Engineer: The target is a DUF1508 domain-containing protein from Bacteria candidate phyla.

Target sequence: METNQSQHLSVEVQLMTEPCLWRWEIRDRVRGEIVDSSWTREWMAYESPEEALRAGRQRLTSLIRR

Starting binder sequence: SYRSRVLPIVRKLFRRAKRAARPLEEYPAGREWIARASDRFYELIYRVTRAARRGEDTSEIIEEIRRFAEEAIREARELLRRLARQ

Structure prediction before any mutation:
């Protein structure tokens, strides 16, 4: 029986300090791993942590509703 | 300014290149190519952002980004054709 890992998923934001841009990350709390990020998914970064968080939450919602 | 001129251009170019490269994710060699391209894009956004913050001319770096993105698109498509034939 496969467990729905989306219930253990959280959205976090990280500052990319050199460009001073933000990326979202989706973390699996049980495994302690990053399972998706805006950079690896789309090579995307954002001007503010609020913008990144909003985008990451939209991605998480999309993953849960599959 | 960086926010109104540089960042939108860079994001558009990166997104186009990533979309062209996304089908490569199915292949181990494709994922390796993506990792190398990702490192290069990270270096480029670092360089253009640093130049912009220092008030330096960013036009040559932006042109380098455009050339790299166009080359990346061509390389990704060629690699995909080779991998898909296997």
């Amino acid at each position: 029986m496969e467990t729905n890992q989306s219930q253990h998923l959280s959205v976090e934001v990280q500052l990319m300090t050199e460009p001073c841009l933000w990326r979202w990350e989706i973390r699996d709390r049980v495994r302690g791993e990053i399972v998706d990020s805006s950079w690896t998914r789309e090579w995307m970064a954002y001007e503010s942590p609020e913008e990144a968080l909003r985008a990451g939450r939209q991605r998480l919602t999309s993953l849960i509703r599959r | 300014s960086y926010r109104s001129r540089v960042l939108p251009i860079v994001r558009k170019l990166f997104r186009r290149a990533k979309r062209a490269a996304r089908p490569l994710e199915e292949y181990p060699a494709g994922r390796e190519w993506i990792a190398r391209a990702s490192d290069r894009f990270y270096e480029l956004i670092y360089r253009v952002t640093r130049a912009a913050r220092r008030g330096e001319d960013t036009s040559e770096i932006i042109e380098e980004i455009r050339r790299f993105a166009e080359e990346a698109i061509r390389e990704a498509r060629e690699l995909l054709r080779r991998l898909a034939r296997q």

Analyst: All structures here are computer models, and the effects on binding are predicted from them, not measured.

Engineer: What does S38Q, in the binder's second helix, do to the strength of the complex?

Analyst: It is predicted to weaken it, so the starting design remains the current lead. Neither version can be placed reliably on the target, leaving no contacts to explain why.

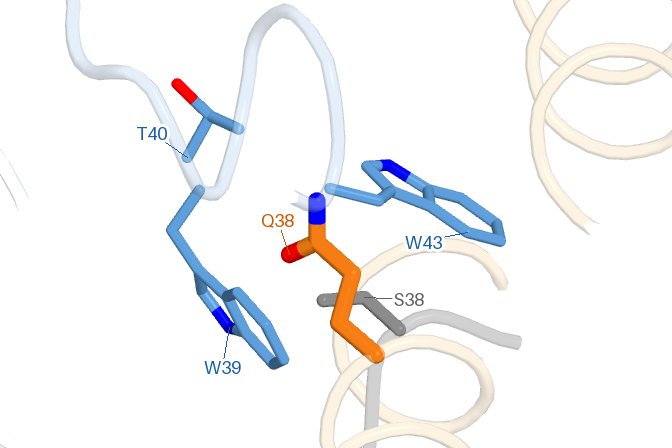
Binder mutation S38Q, with the old side chain in gray, the new one in orange, and target W39, T40 and W43 in blue. Only one of the repeated predictions is pictured each time, with dashes for its possible hydrogen bonds; the discussion ignores those that don't recur across predictions.

Engineer: Which direction does binding move with I45L, in the same helix?

Analyst: Upward, by prediction, and this variant becomes the current lead. The binder's placement was uncertain before, but now it is well defined, with L45 against target L21 and W39. Leucine branches farther from the backbone than isoleucine, which may fit this hydrophobic patch better.

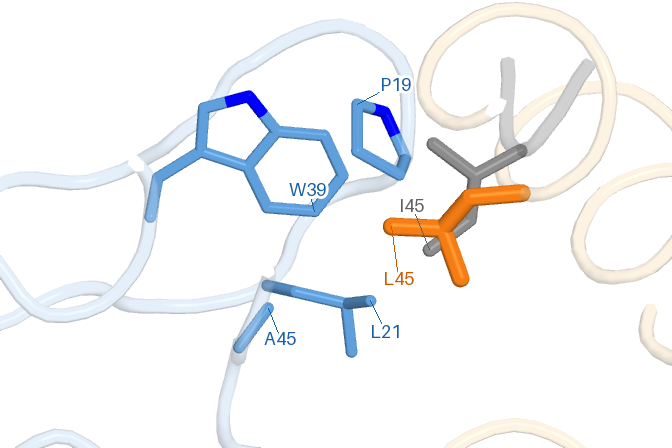
Binder mutation I45L with target P19, L21, W39 and A45.

Engineer: Compare the R11F variant, changed in the first helix, with the current lead: which binds more tightly?

Analyst: The R11F variant, by a large predicted margin, so the mutation is kept. Arginine lay against target M44 and Y46, hydrogen-bonded to the A45 backbone and formed a salt bridge with E51. Phenylalanine instead nestles among target L21, W43, M44 and A45, and burying that nonpolar surface probably outweighs the polar bonds lost. Elsewhere, binder Y42 gains contact with target E18, while binder Y2 leaves target E47 and binder R53 loses its bond to the target's C20 backbone.

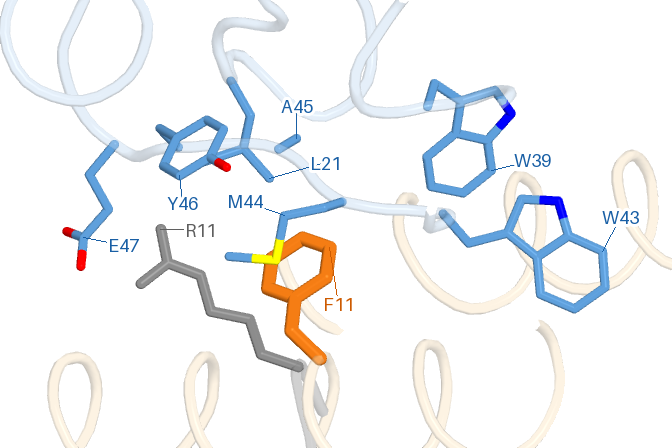
Binder mutation R11F with target L21, W43, M44, A45 and Y46.

Engineer: What does A21I, also in the first helix, do to the complex?

Analyst: It weakens the predicted binding, so alanine stays. Alanine had no consistent contact with the target, whereas isoleucine reaches target W43. That added contact does not explain the decline.

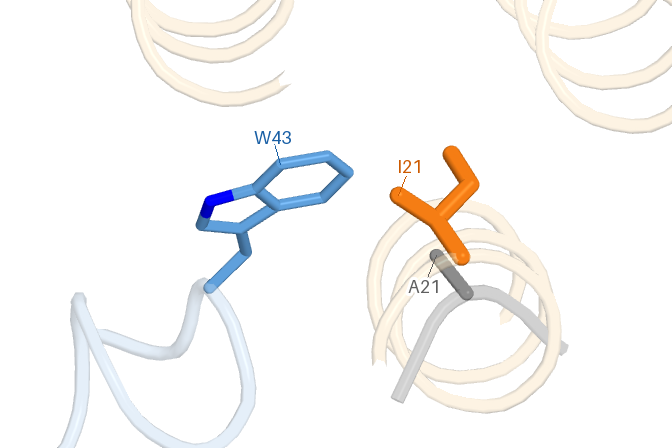
Binder mutation A21I with target W43.

Engineer: Which way does binding go with L7K, earlier in that helix?

Analyst: Downward in the model, so leucine stays. It rested against target E47, which lysine only grazes despite its opposite charge, and binder F11 loses contact with target L21. Nonpolar packing seems more useful here than a possible charge pair.

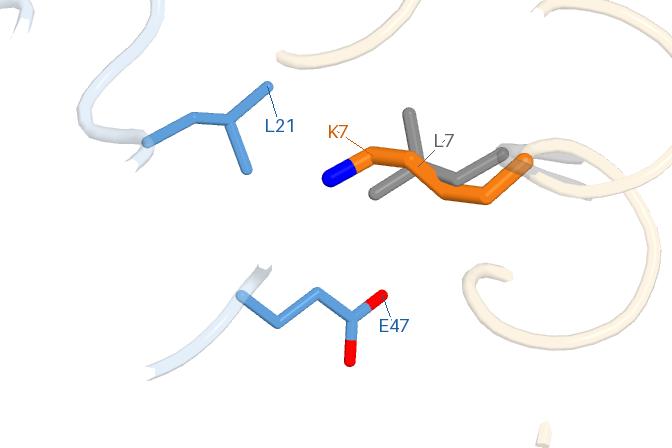
Binder mutation L7K with target L21 and E47.

Engineer: Which holds the target more tightly, the S38N variant or the current lead?

Analyst: The current lead is predicted to, and it stands. Both side chains hydrogen-bond to target W39 and W43 and sit against W43, and the variant adds a bond from binder R3 to the target's E47 backbone. The contacts leave this result unexplained.

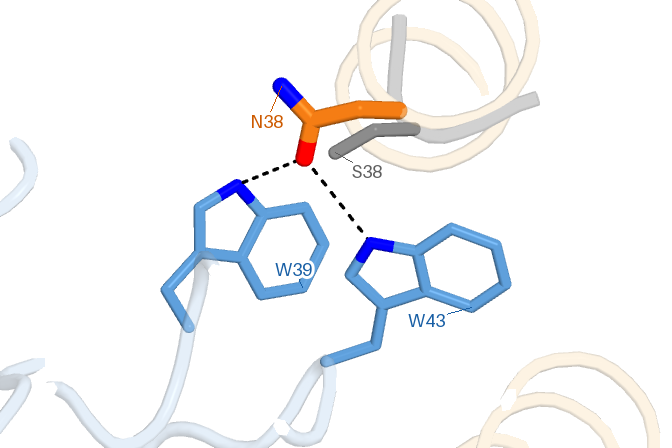
Binder mutation S38N with target W39 and W43.

Engineer: How does K18Q, in the first helix, affect the strength of the complex?

Analyst: It is predicted to weaken it greatly and is dropped. Both residues lie against target E42 and W43, but lysine hydrogen-bonds to the backbone of target T40, and glutamine to that of R41. Binder R22 loses its own bond to target R41, so glutamine may be displacing a useful neighbor.

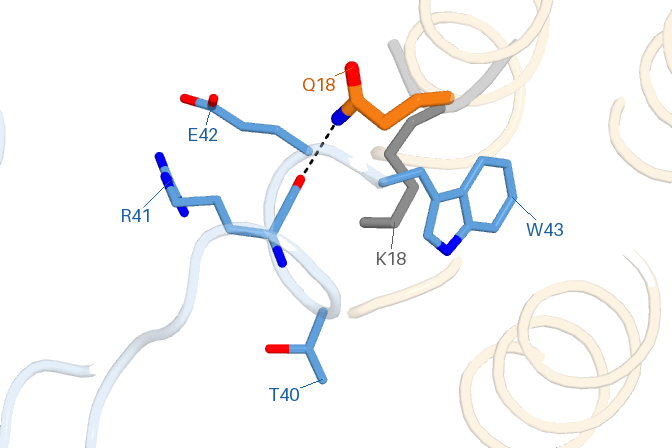
Binder mutation K18Q with target T40, R41, E42 and W43.

Engineer: Which direction does binding move with T49H, in the second helix?

Analyst: Sharply downward, by prediction, so threonine stays. It touched target P19, whereas histidine meets L21. Binder F11 loses target L21, binder Y42 loses target E18, and binder R53 gives up its bond to the target's P19 backbone while gaining contact with C20. The larger ring may disturb the surrounding fit.

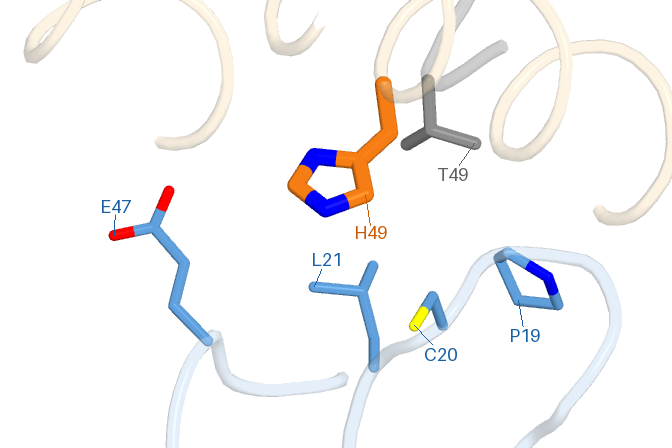
Binder mutation T49H with target P19, C20, L21 and E47.

Engineer: Compare T49L with the current lead: which binds more tightly?

Analyst: The current lead, by a wide computed margin, so it is unchanged. Leucine keeps the contact with target P19 and adds L21, and binder Y42 gains a bond to the target's E18 backbone. However, the hydrogen bonds from binder S38 to target W43 and from binder R53 to target P19 disappear. Both replacements cost that R53 bond, suggesting that position 49 has little room for bulk.

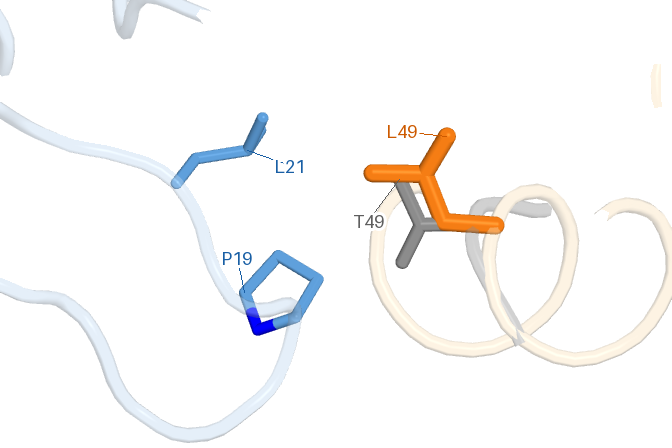
Binder mutation T49L with target P19 and L21.

Engineer: What does K18Y do to the strength of the complex?

Analyst: It weakens it substantially in the model, so lysine stays. Tyrosine keeps contact with target E42 and W43 and adds R41. As with glutamine, though, the backbone bond shifts from target T40 to R41, and binder R22 loses its bond there. Lysine's long, slender, positively charged side chain may be what lets both bonds coexist.

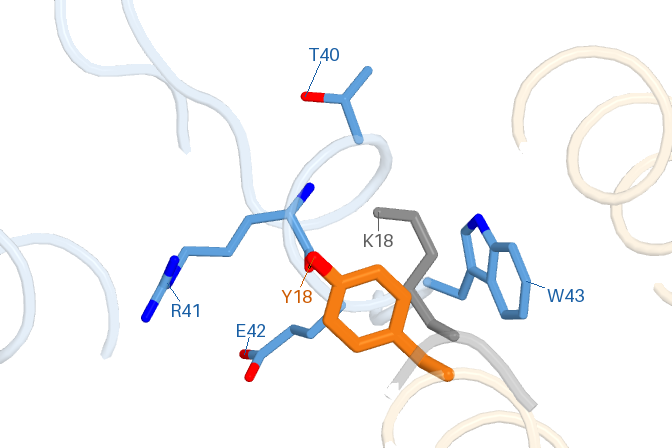
Binder mutation K18Y with target T40, R41, E42 and W43.

Engineer: Where does binding move with Y46Q, in the binder's second helix?

Analyst: Nowhere notable; the prediction is about flat, and the current lead stands. Glutamine touches target E18 as tyrosine did. Binder R50 gains a salt bridge with that glutamate while binder Y42 loses contact with it, and these changes may cancel.

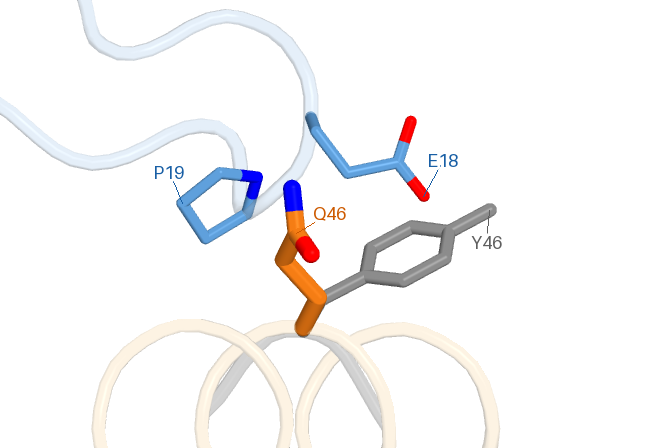
Binder mutation Y46Q with target E18 and P19.

Engineer: Between the Y46V variant and the current lead, which binds more tightly?

Analyst: The Y46V variant is predicted to, so this mutation joins I45L and R11F. Valine retains the contact with target E18 and adds P19. Its compact, nonpolar shape probably suits the proline ring in this target loop better than tyrosine or glutamine does.

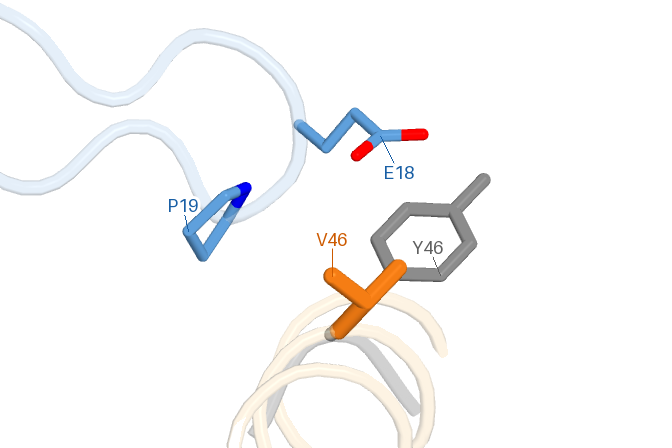
Binder mutation Y46V with target E18 and P19.

Engineer: What does A17L, in the first helix, do to the complex?

Analyst: It greatly weakens predicted binding, so alanine stays. Both residues touch target W43. Binder R22 gains a salt bridge with target E42, but binder Y42 loses its hydrogen bond to target E18. Since a methyl group already reaches the tryptophan, leucine may crowd it.

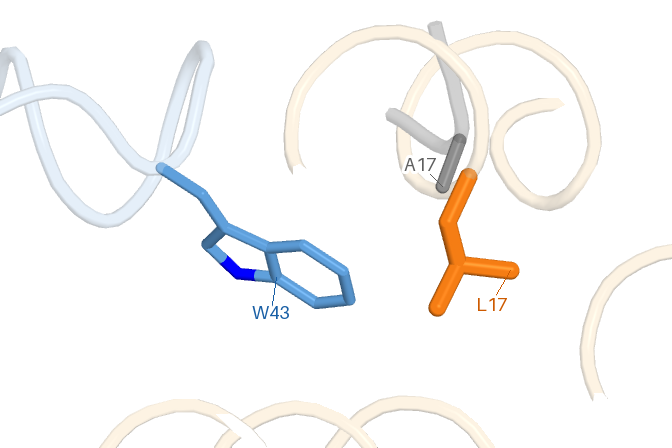
Binder mutation A17L with target W43.

Engineer: Which direction does binding move with S38Q, now made in the current lead?

Analyst: It stays roughly level in the model, and serine is retained. Glutamine preserves the packing and hydrogen bond with target W43 and adds contact with target W39, which binder F41 loses, perhaps an even trade. The same mutation fared worse in the starting design, so its effect appears to depend on the surrounding sequence.

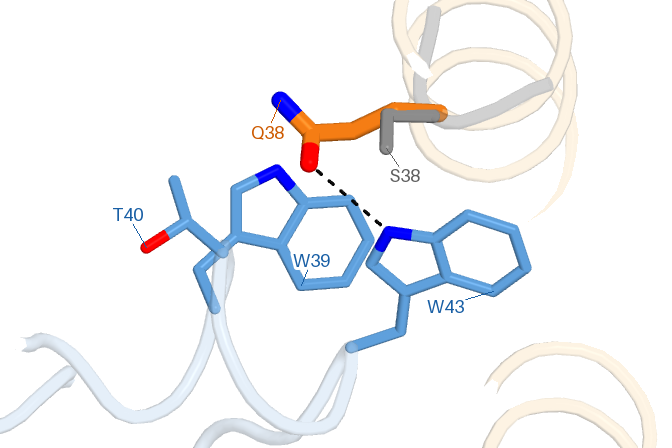
Binder mutation S38Q with target W39, T40 and W43.

Engineer: Compare Y42R, in the second helix, with the current lead: which binds more tightly?

Analyst: The current lead, by far in the prediction, so tyrosine stays. It spans target M16, E18, P19 and W39 and hydrogen-bonds to E18. Arginine keeps only W39 and brings its positive charge near target R23, while binder A17 loses target W43. Lost packing and repulsion probably both contribute.

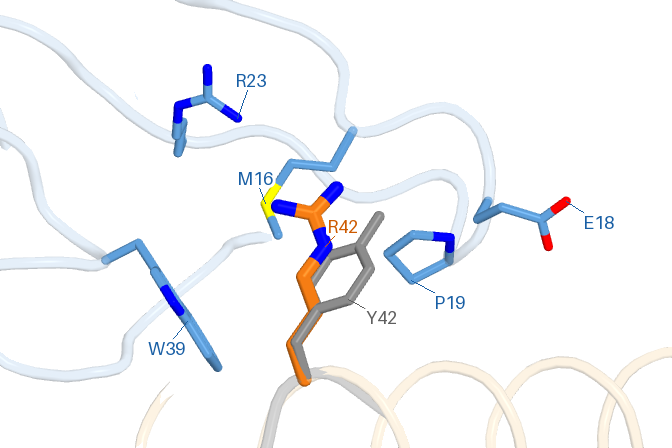
Binder mutation Y42R with target M16, E18, P19, R23 and W39.

Engineer: What does Y42K do to the strength of the complex?

Analyst: It is expected to weaken it severely and is dropped. Lysine reaches target M16 and W39 but loses E18 and P19, and a new salt bridge from binder R50 to target E18 does not rescue the variant. A flexible, positive side chain seems a poor substitute for tyrosine's broad ring and hydroxyl.

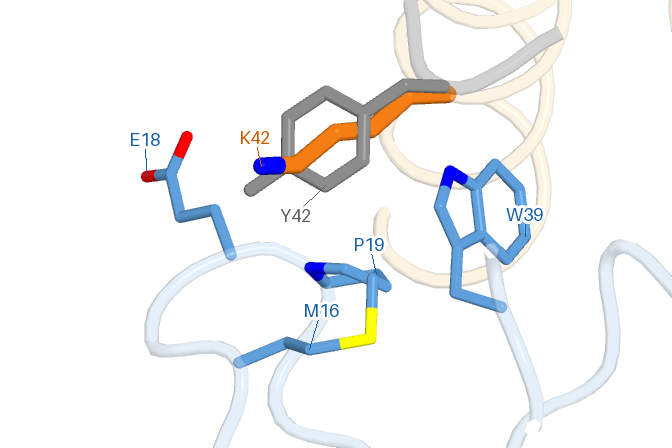
Binder mutation Y42K with target M16, E18, P19 and W39.

Engineer: Which way does binding move with R3L, near the start of the first helix?

Analyst: Upward, by prediction, making this variant the current lead. Arginine only brushed target C20 and E47, whereas leucine settles against E47. Binder S4 gains a hydrogen bond to target E47 and binder R53 to the target's C20 backbone, although binder T49 loses target P19. Leucine may help this end of the helix seat more closely.

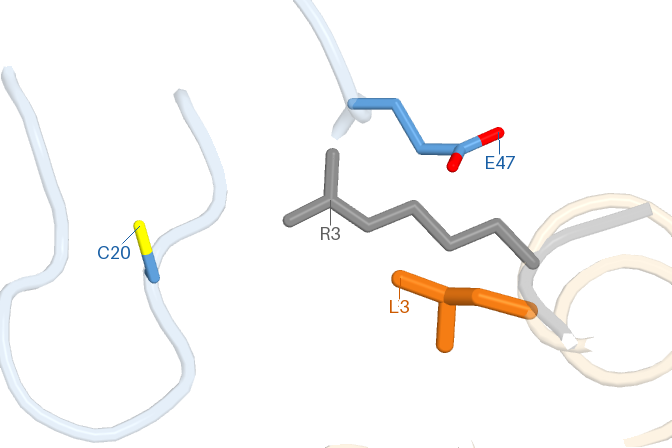
Binder mutation R3L with target C20 and E47.

Engineer: Set F41V, in the second helix, against the current lead: which binds more tightly?

Analyst: Neither; their predicted binding is about equal, and phenylalanine stays. Valine still touches target W39 and W43, though binder F14 loses the former and binder A17 the latter. An aromatic ring does not appear essential here.

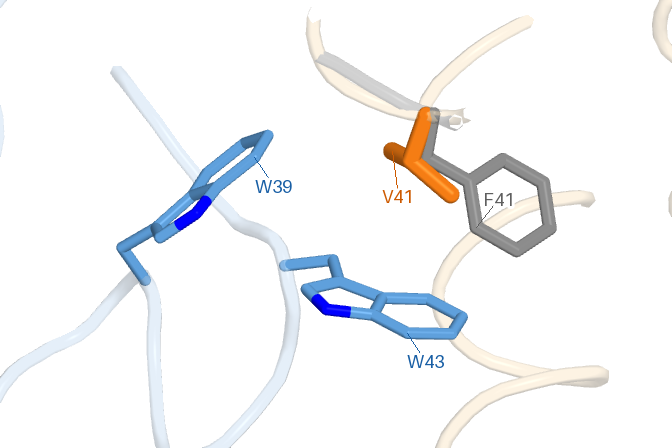
Binder mutation F41V with target W39 and W43.

Engineer: What does R15N, in the first helix, do to the strength of the complex?

Analyst: Nothing notable in the prediction, so arginine stays. It only skimmed target E42 and M44, while asparagine hydrogen-bonds to the E42 backbone. That bond may merely replace one with water.

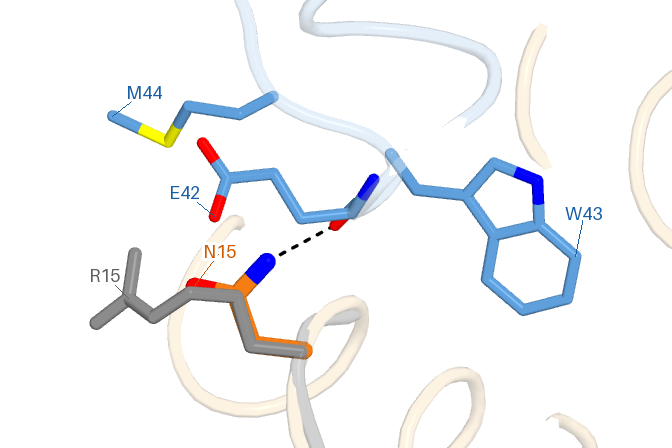
Binder mutation R15N with target E42, W43 and M44.

Engineer: Which design ranks best overall?

Analyst: The one carrying R3L, R11F, I45L and Y46V. It has a confidently modelled interface and is predicted to bind far better than the starting design.

Its sequence: SYLSRVLPIVFKLFRRAKRAARPLEEYPAGREWIARASDRFYELLVRVTRAARRGEDTSEIIEEIRRFAEEAIREARELLRRLARQ

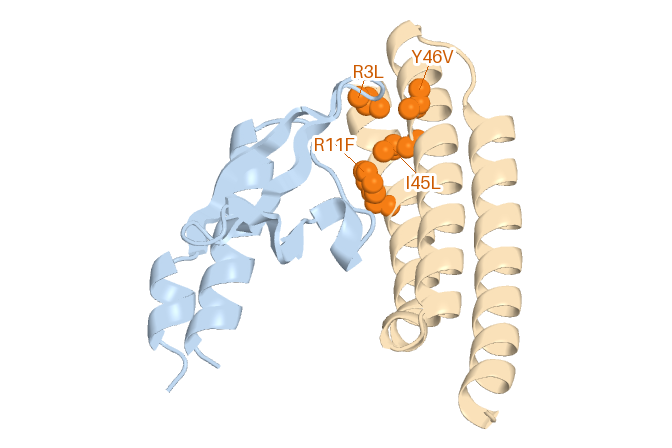
The whole final complex, with the target in pale blue, the binder in pale orange, and side chains that differ from the start as orange spheres.

Engineer: What does this target want from a binder?

Analyst: The predictions favor nonpolar cover over target L21, W39, W43 and M44. On the binder, that means phenylalanine at 11 and leucine at 45, supported by F14, A37 and either phenylalanine or valine at 41. The target's E18 and P19 loop is best met by binder tyrosine at 42 and valine at 46, and target E47 by leucines at 3 and 7.

Hydrogen bonds surround this packing. Binder K18 and R22 reach the target backbone at T40 and R41, and binder R53 reaches it at P19 and C20. Binder S4 bonds to target E47 and binder S38 to target W43; glutamine at 38 is tolerated in a well-placed binder, while asparagine fares worse.

The predictions argue against enlarging binder A17, A21 or T49, replacing K18, or placing positive side chains at 3, 7, 11 or 42. They favor side chains that fit while preserving their neighbors' hydrogen bonds, since an added contact alone often brings no predicted gain.